The target is the bacterial putative pre-16S rRNA nuclease.

Target sequence: MKIMAVDFGEARTGLAVCDRTEFLASPVGVIQERDFETCVKKVAYAAVKELDVGMVVVGLPKNMDGSLGPRAELCDKFARALRALIPLPVETWDERQTTMQAATYLNEMNVRGAKRKEVIDEVAATIILESYLQYRRNQRSKEKE

Starting binder sequence: SKEEREVVKRMVKLAKRFDKEGNEKNYQAALKIIRFYMVGKRHDKKLKKRGLKAMQKMLKKFQ

The predicted pose of the binder on its target:
């Protein structure tokens, strides 16, 4: 199924999508929008009208101890608002490990300085989606045992 | 470009082969390289070219 991942931010919101086979996560773009309700509507439009996805996953940047900080609470609010607006499943996904994975990924590719900041903004949603797709792949393998 | 799309298609096919074979290490390595190329393509010609070279190197090794 096509799945869209969302890295919600108060000023910049990252989007990524996979193909129907759930194999490859790709960055889609960044929505620059500071108005919460307008951002929800723009994401809804991208999911339904532009990409025609089967579901959406919203990153939930929990604290390392598993608690919800203010940013994670805002992302959860965003997921609820989006779920109320579109006829698609909307899930939240714990991105604590995704943030560490993004940093490791950029280190392995030797991306530094100003370029690192530019690239990490674009990859955040992609890494969220990659983590979620790996989870789904593992669940399919576990069910076949 | 058309040539770059063909390299990506071959990489996807190779990664799917690794998945079917249960070669998890090379499956994950192939996916990381493809994703790095995709990010580079959007942001920086140098990063894109590094990703393209990495894909071509893996294709040469395993074809």

All structures and binding effects described here were computed, and none was measured.

The first round tried Val12→Trp in the binder's first helix. On this prediction, the substitution would make binding weaker. Valine had rested against the target's Phe23, whereas the tryptophan variant could not be placed reliably on the target. The indole may have been too large for a spot that suited a small hydrophobic group, and the starting sequence remained the working design.

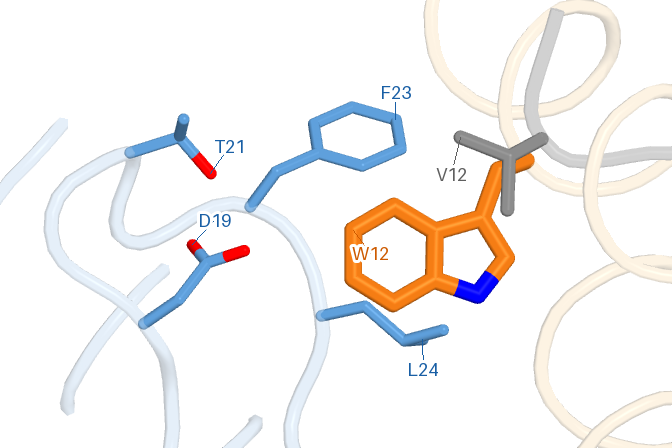
Val12→Trp near target Thr21, Phe23 and Leu24, with the old side chain in gray, the new one in orange and target residues in blue. Here and below, any dashes link polar atoms that lie close in one sampled model; a bond that most other predictions lack is treated as absent in the text.

Round two made Asp19→Leu, farther along the same helix, and predicted affinity rose sharply. Aspartate had formed a salt bridge with target Arg137; leucine gave that up and packed against both Arg137 and Phe23. Covering the aromatic ring was probably worth more than an ion pair competing with water. Elsewhere, binder Met38 gained contact with target Ser26 and Pro27, and binder His43 gained a hydrogen bond to target Glu118, although binder Leu31 lost its packing with Phe23. This became the working design.

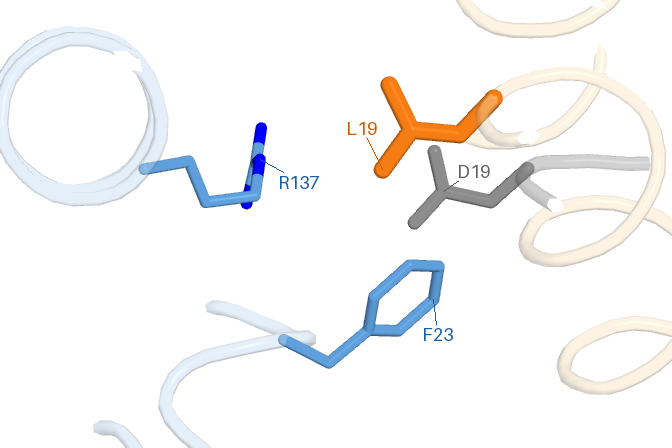
Asp19→Leu beside target Phe23 and Arg137.

Round three combined Phe36→Ile/Arg42→Lys/His43→Arg in the second helix. The model said this greatly weakened the interface, and the set was dropped. Phe36 had lain against target Met109, Arg42 had bonded to the target's Val28 backbone and Glu122, and His43 had hydrogen-bonded to target Glu118 and Glu122. No dependable arrangement emerged for the variant, and the loss could not be assigned to any one substitution.

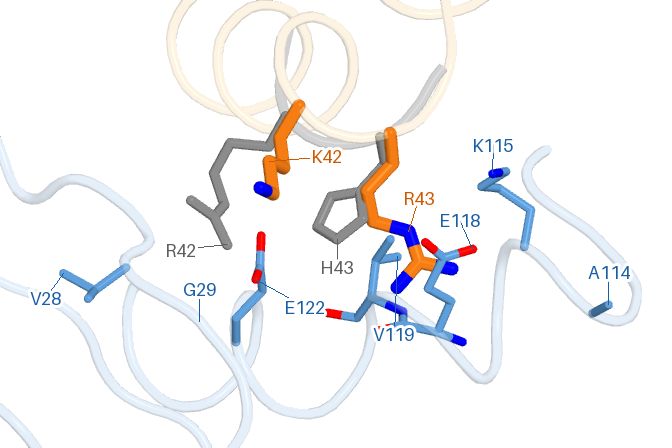
His43→Arg and Arg42→Lys, overlaid on the earlier design's pose, near target Val28, Lys115, Glu118 and Glu122.

With Arg42→His applied alone in round four, binding was expected to weaken. Histidine kept the packing and backbone hydrogen bond with target Val28, but lost the contact with target Pro27 and the salt bridge to Glu122. Binder His43 also let go of target Glu118, and binder Leu47 of target Val111. Shorter and mostly neutral, histidine presumably could not link the target's strand and helix as arginine had, so Arg42 stayed.

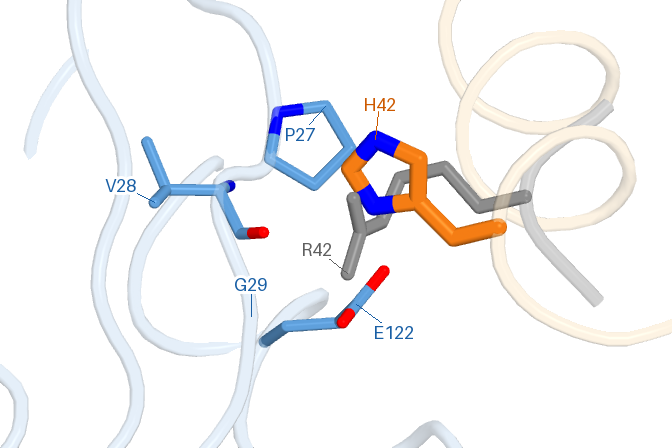
Arg42→His among target Pro27, Val28, Gly29 and Glu122.

Round five tested Leu19→Lys, which by this prediction would make binding much weaker. Leucine's packing against target Phe23 and Arg137 gave way to a complex too uncertain to interpret. A positive charge beside Arg137, in place of a hydrophobic cover for Phe23, was a plausible cause. Leucine was retained.

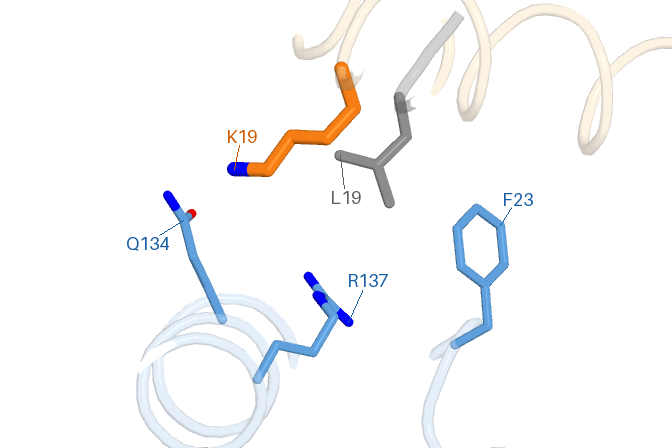
Leu19→Lys near target Phe23, Gln134 and Arg137.

When the binder carried Phe36→Met in round six, its computed affinity fell. Methionine preserved both the backbone hydrogen bond with target Tyr105 and the packing against Met109, so the local contacts did not explain the result. Binder His43 did lose its hold on target Glu118, and a more flexible side chain may have cost more to order. The substitution was not kept.

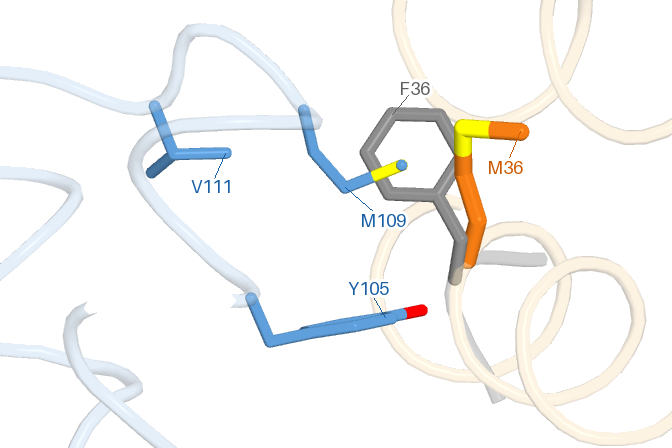
Phe36→Met beside target Tyr105, Met109 and Val111.

Round seven made Asp44→Glu in the loop after the binder's second helix, and the model indicated a weaker interface. Glutamate still touched target Lys115 but no longer formed aspartate's salt bridge with it. Binder Arg42 gained packing against target Glu122, while His43 lost its hydrogen bond to target Glu118. Since the charge was unchanged, the extra length seemed to suit this loop poorly, and the working design stood.

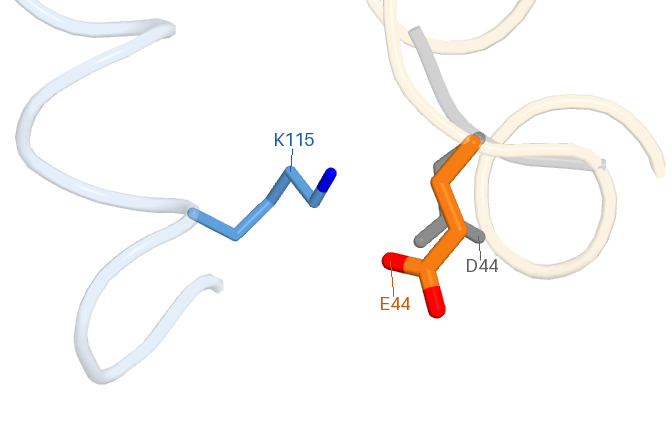
Asp44→Glu next to target Lys115.

Once Lys32→Arg/Phe36→Met/Arg42→Lys was applied to the second helix in round eight, binding was predicted to weaken severely. Positions 32 and 36 kept their contacts with target Tyr105 and Met109. Lys42, however, held only the hydrogen bond to the target's Val28 backbone, losing the strand packing and the Glu122 salt bridge, and binder His43 again lost its bond to Glu118. That made position 42 a suspect, although Met36 had already been unfavorable alone. None of the three was carried forward.

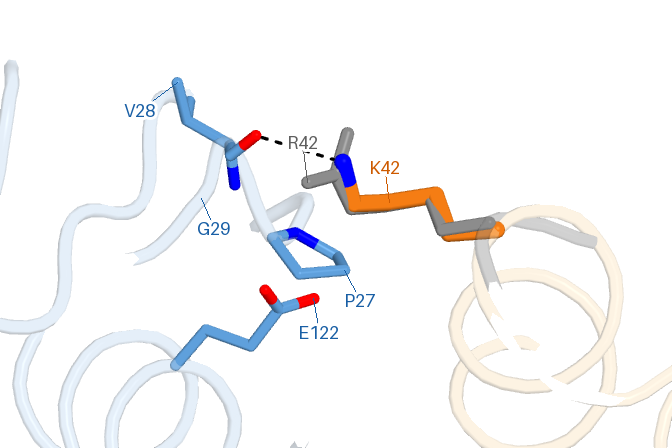
Arg42→Lys among target Pro27, Val28, Gly29 and Glu122.

Round nine tried His43→Tyr at the end of the second helix. On this prediction, it would leave binding far weaker. Tyrosine kept the backbone hydrogen bond with target Lys115 and the contact with Val119, but lost histidine's bonds to Glu118 and Glu122. Other contacts shifted too: the backbone bond with target Tyr105 passed from binder Lys32 to Arg35, binder Val39 met target Met109, and Arg42 stopped packing against target Val28. The larger ring probably could not present a polar group to both glutamates, and histidine stayed.

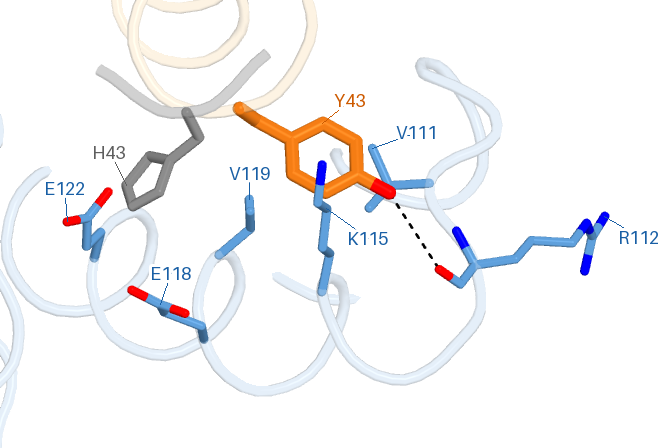
His43→Tyr near target Lys115, Glu118, Val119 and Glu122.

With Val12→Phe in round ten, the binder's predicted affinity dropped steeply. Valine's contact with target Phe23 was not replaced by any credible aromatic pairing, as the model could not settle on a binding mode. Taken with the tryptophan result, this suggested too little room for a ring at position 12, and valine was kept.

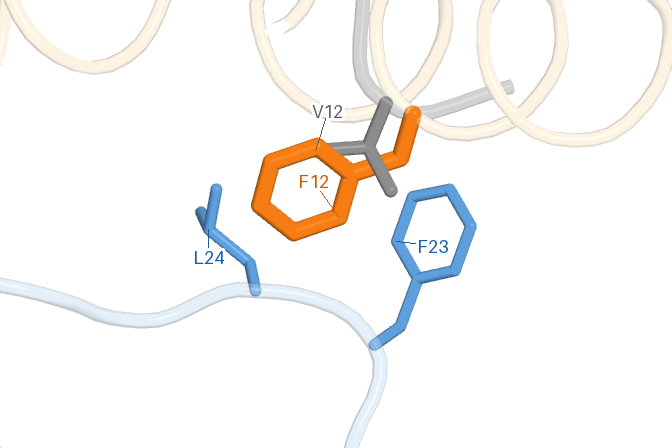
Val12→Phe beside target Phe23 and Leu24.

Round eleven introduced His43→Met, which the model said weakened the interface greatly. Methionine still lay against target Glu118 and Val119, but made none of histidine's hydrogen bonds and lost Glu122 altogether. As with tyrosine, packing apparently could not replace a well-placed hydrogen-bond donor at this acidic patch. The variant was set aside.

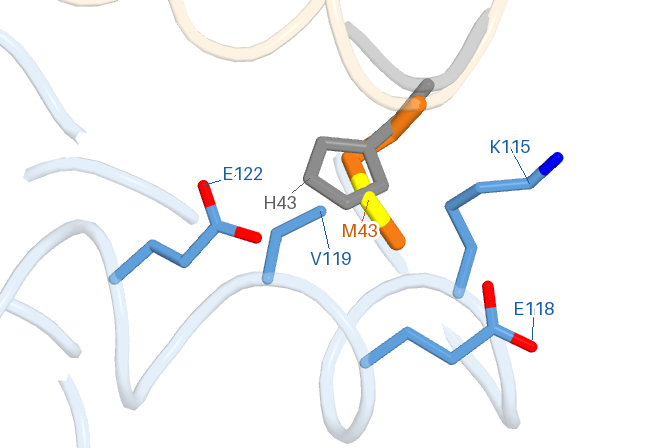
His43→Met among target Lys115, Glu118, Val119 and Glu122.

When Leu19→Tyr was applied in round twelve, the hold on the target was expected to loosen. Tyrosine packed against target Arg137 but missed Phe23, so leucine remained. Of the four residues seen at this position, only leucine was modelled touching both, which likely accounted for its advantage.

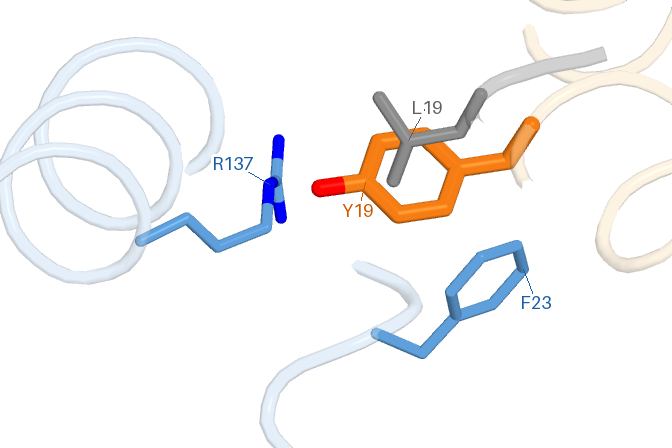
Leu19→Tyr beside target Phe23 and Arg137.

Round thirteen tested Phe36→Leu, which by this prediction would make binding stronger. Leucine made the same backbone hydrogen bond with target Tyr105 and the same contact with Met109 as phenylalanine and methionine had, so the contacts did not reveal why. Being smaller than the one and less flexible than the other, it may simply have fitted better. Leu36 joined Leu19 in the working design.

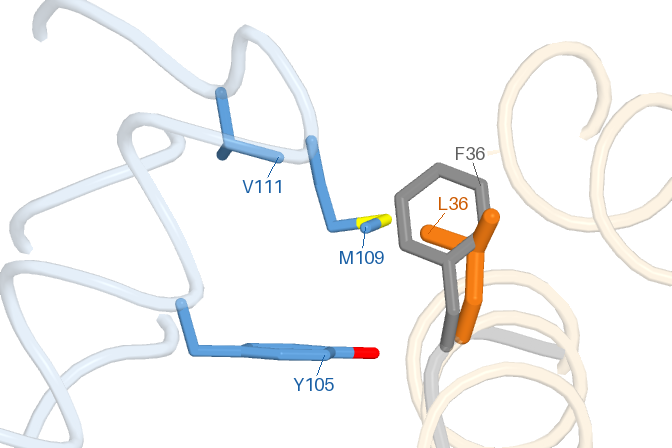
Phe36→Leu beside target Tyr105, Met109 and Val111.

Carrying Arg42→Phe/Asp44→Asn/Arg50→Leu in round fourteen, the binder showed a large fall in computed affinity. Arg42 had engaged target Pro27, Val28 and Glu122, Asp44 had by now only leaned on target Lys115, and Arg50, in the third helix, had hydrogen-bonded to the target's Met109 backbone. The variant had no trustworthy placement and was discarded. Losing both arginines' polar bonds was a reasonable explanation, but the three effects could not be separated.

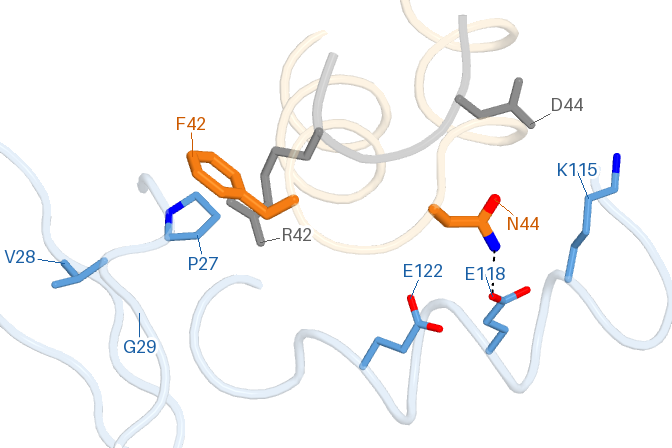
Arg42→Phe and Asp44→Asn near target Pro27, Val28, Lys115 and Glu122.

Round fifteen made Lys16→Arg/Arg35→Glu/Val39→Leu across the first two helices, and the model reported a much weaker interface. Lys16 had touched target Phe23, Val39 had touched target Val119, and Arg35 had lain along target Tyr105 and Thr126 while pairing with Glu130. The new contacts could not be established. Charge reversal opposite Glu130 would be repulsive, though the other substitutions may have contributed, and all three were dropped.

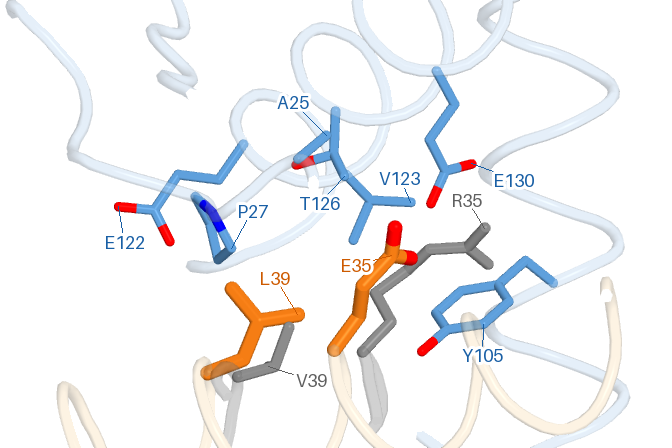
Arg35→Glu and Val39→Leu near target Tyr105, Val123, Thr126 and Glu130.

With Lys20→Glu/Asp44→Ser/Ala54→Met applied in round sixteen, binding was expected to strengthen. Position 20, in the first helix, made no persistent target contact before or after, and Ser44 kept the loop against target Lys115. In the third helix, Met54 reached target Met109, which alanine had not. That added hydrophobic contact was an attractive explanation, but no variant isolated it. All three substitutions entered the working design.

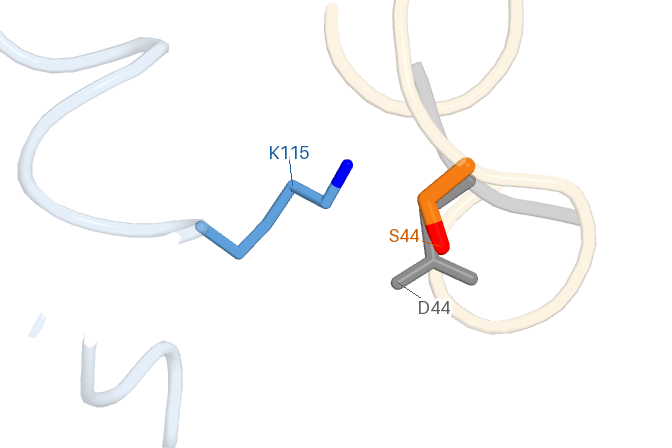
Asp44→Ser next to target Lys115.

Round seventeen combined Leu31→Pro/Lys32→Phe/Arg42→Ser in the second helix. On this prediction, they would make binding far weaker. Leu31 had only grazed target Leu24 and Glu130, but Lys32 had engaged target Tyr105 and paired with Glu108, and Arg42 had spanned target Val28 and Glu122. The variant yielded no convincing complex and was not kept. Proline could have disrupted the helix, while the other two substitutions each removed a salt-bridging group; any of these might have mattered.

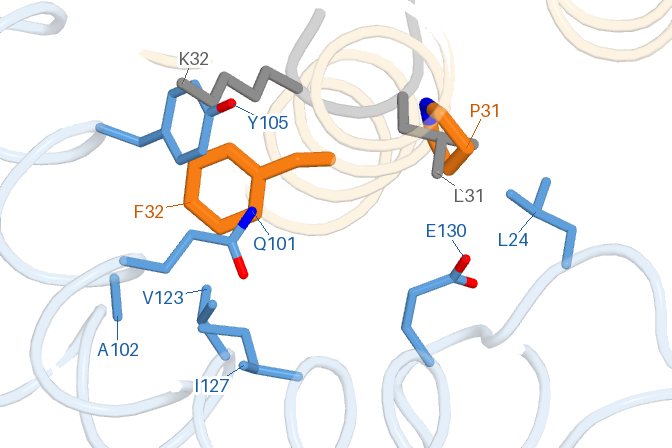
Lys32→Phe and Leu31→Pro near target Leu24, Tyr105, Ile127 and Glu130.

The best design overall came from round sixteen and carried Asp19→Leu/Lys20→Glu/Phe36→Leu/Asp44→Ser/Ala54→Met. It was predicted to bind far better than the starting design, with a confidently modelled interface.

Final binder sequence: SKEEREVVKRMVKLAKRFLEEGNEKNYQAALKIIRLYMVGKRHSKKLKKRGLKMMQKMLKKFQ

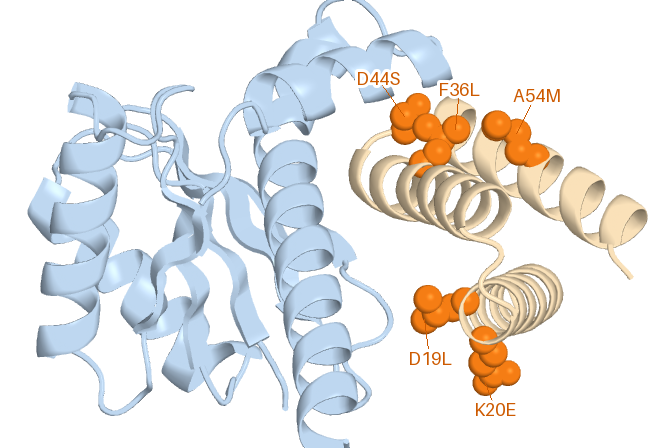
The whole final complex, with the target in pale blue, the binder in pale orange and the side chains that differ from the start as orange spheres.

Taken together, the predictions favored a binder that surrounded target Phe23 with Val12, Ala15, Lys16, Leu19 and Tyr27, using a small hydrophobic residue at 12 and an aliphatic one at 19. Around target Met109 they preferred leucine at binder position 36, accompanied by Arg50 bonding to the target backbone and by Met54, whose benefit was seen only together with Glu20 and Ser44. Binder Ile34, Met38 and Val39 supplied further nonpolar contact.

At the target's acidic patch, the predictions favored specific polar side chains: arginine at binder position 42, long enough to join the Val28 backbone to Glu122, and histidine at 43, bonding to both Glu118 and Glu122. Binder Lys32 and Arg35 complemented target Glu108 and Glu130, although neither was varied alone. The choices to avoid, by these predictions, were aromatic rings at 12, charged residues or tyrosine at 19, methionine at 36, glutamate at 44, and replacements at 42 or 43 that gave up the bonds to the target's glutamates.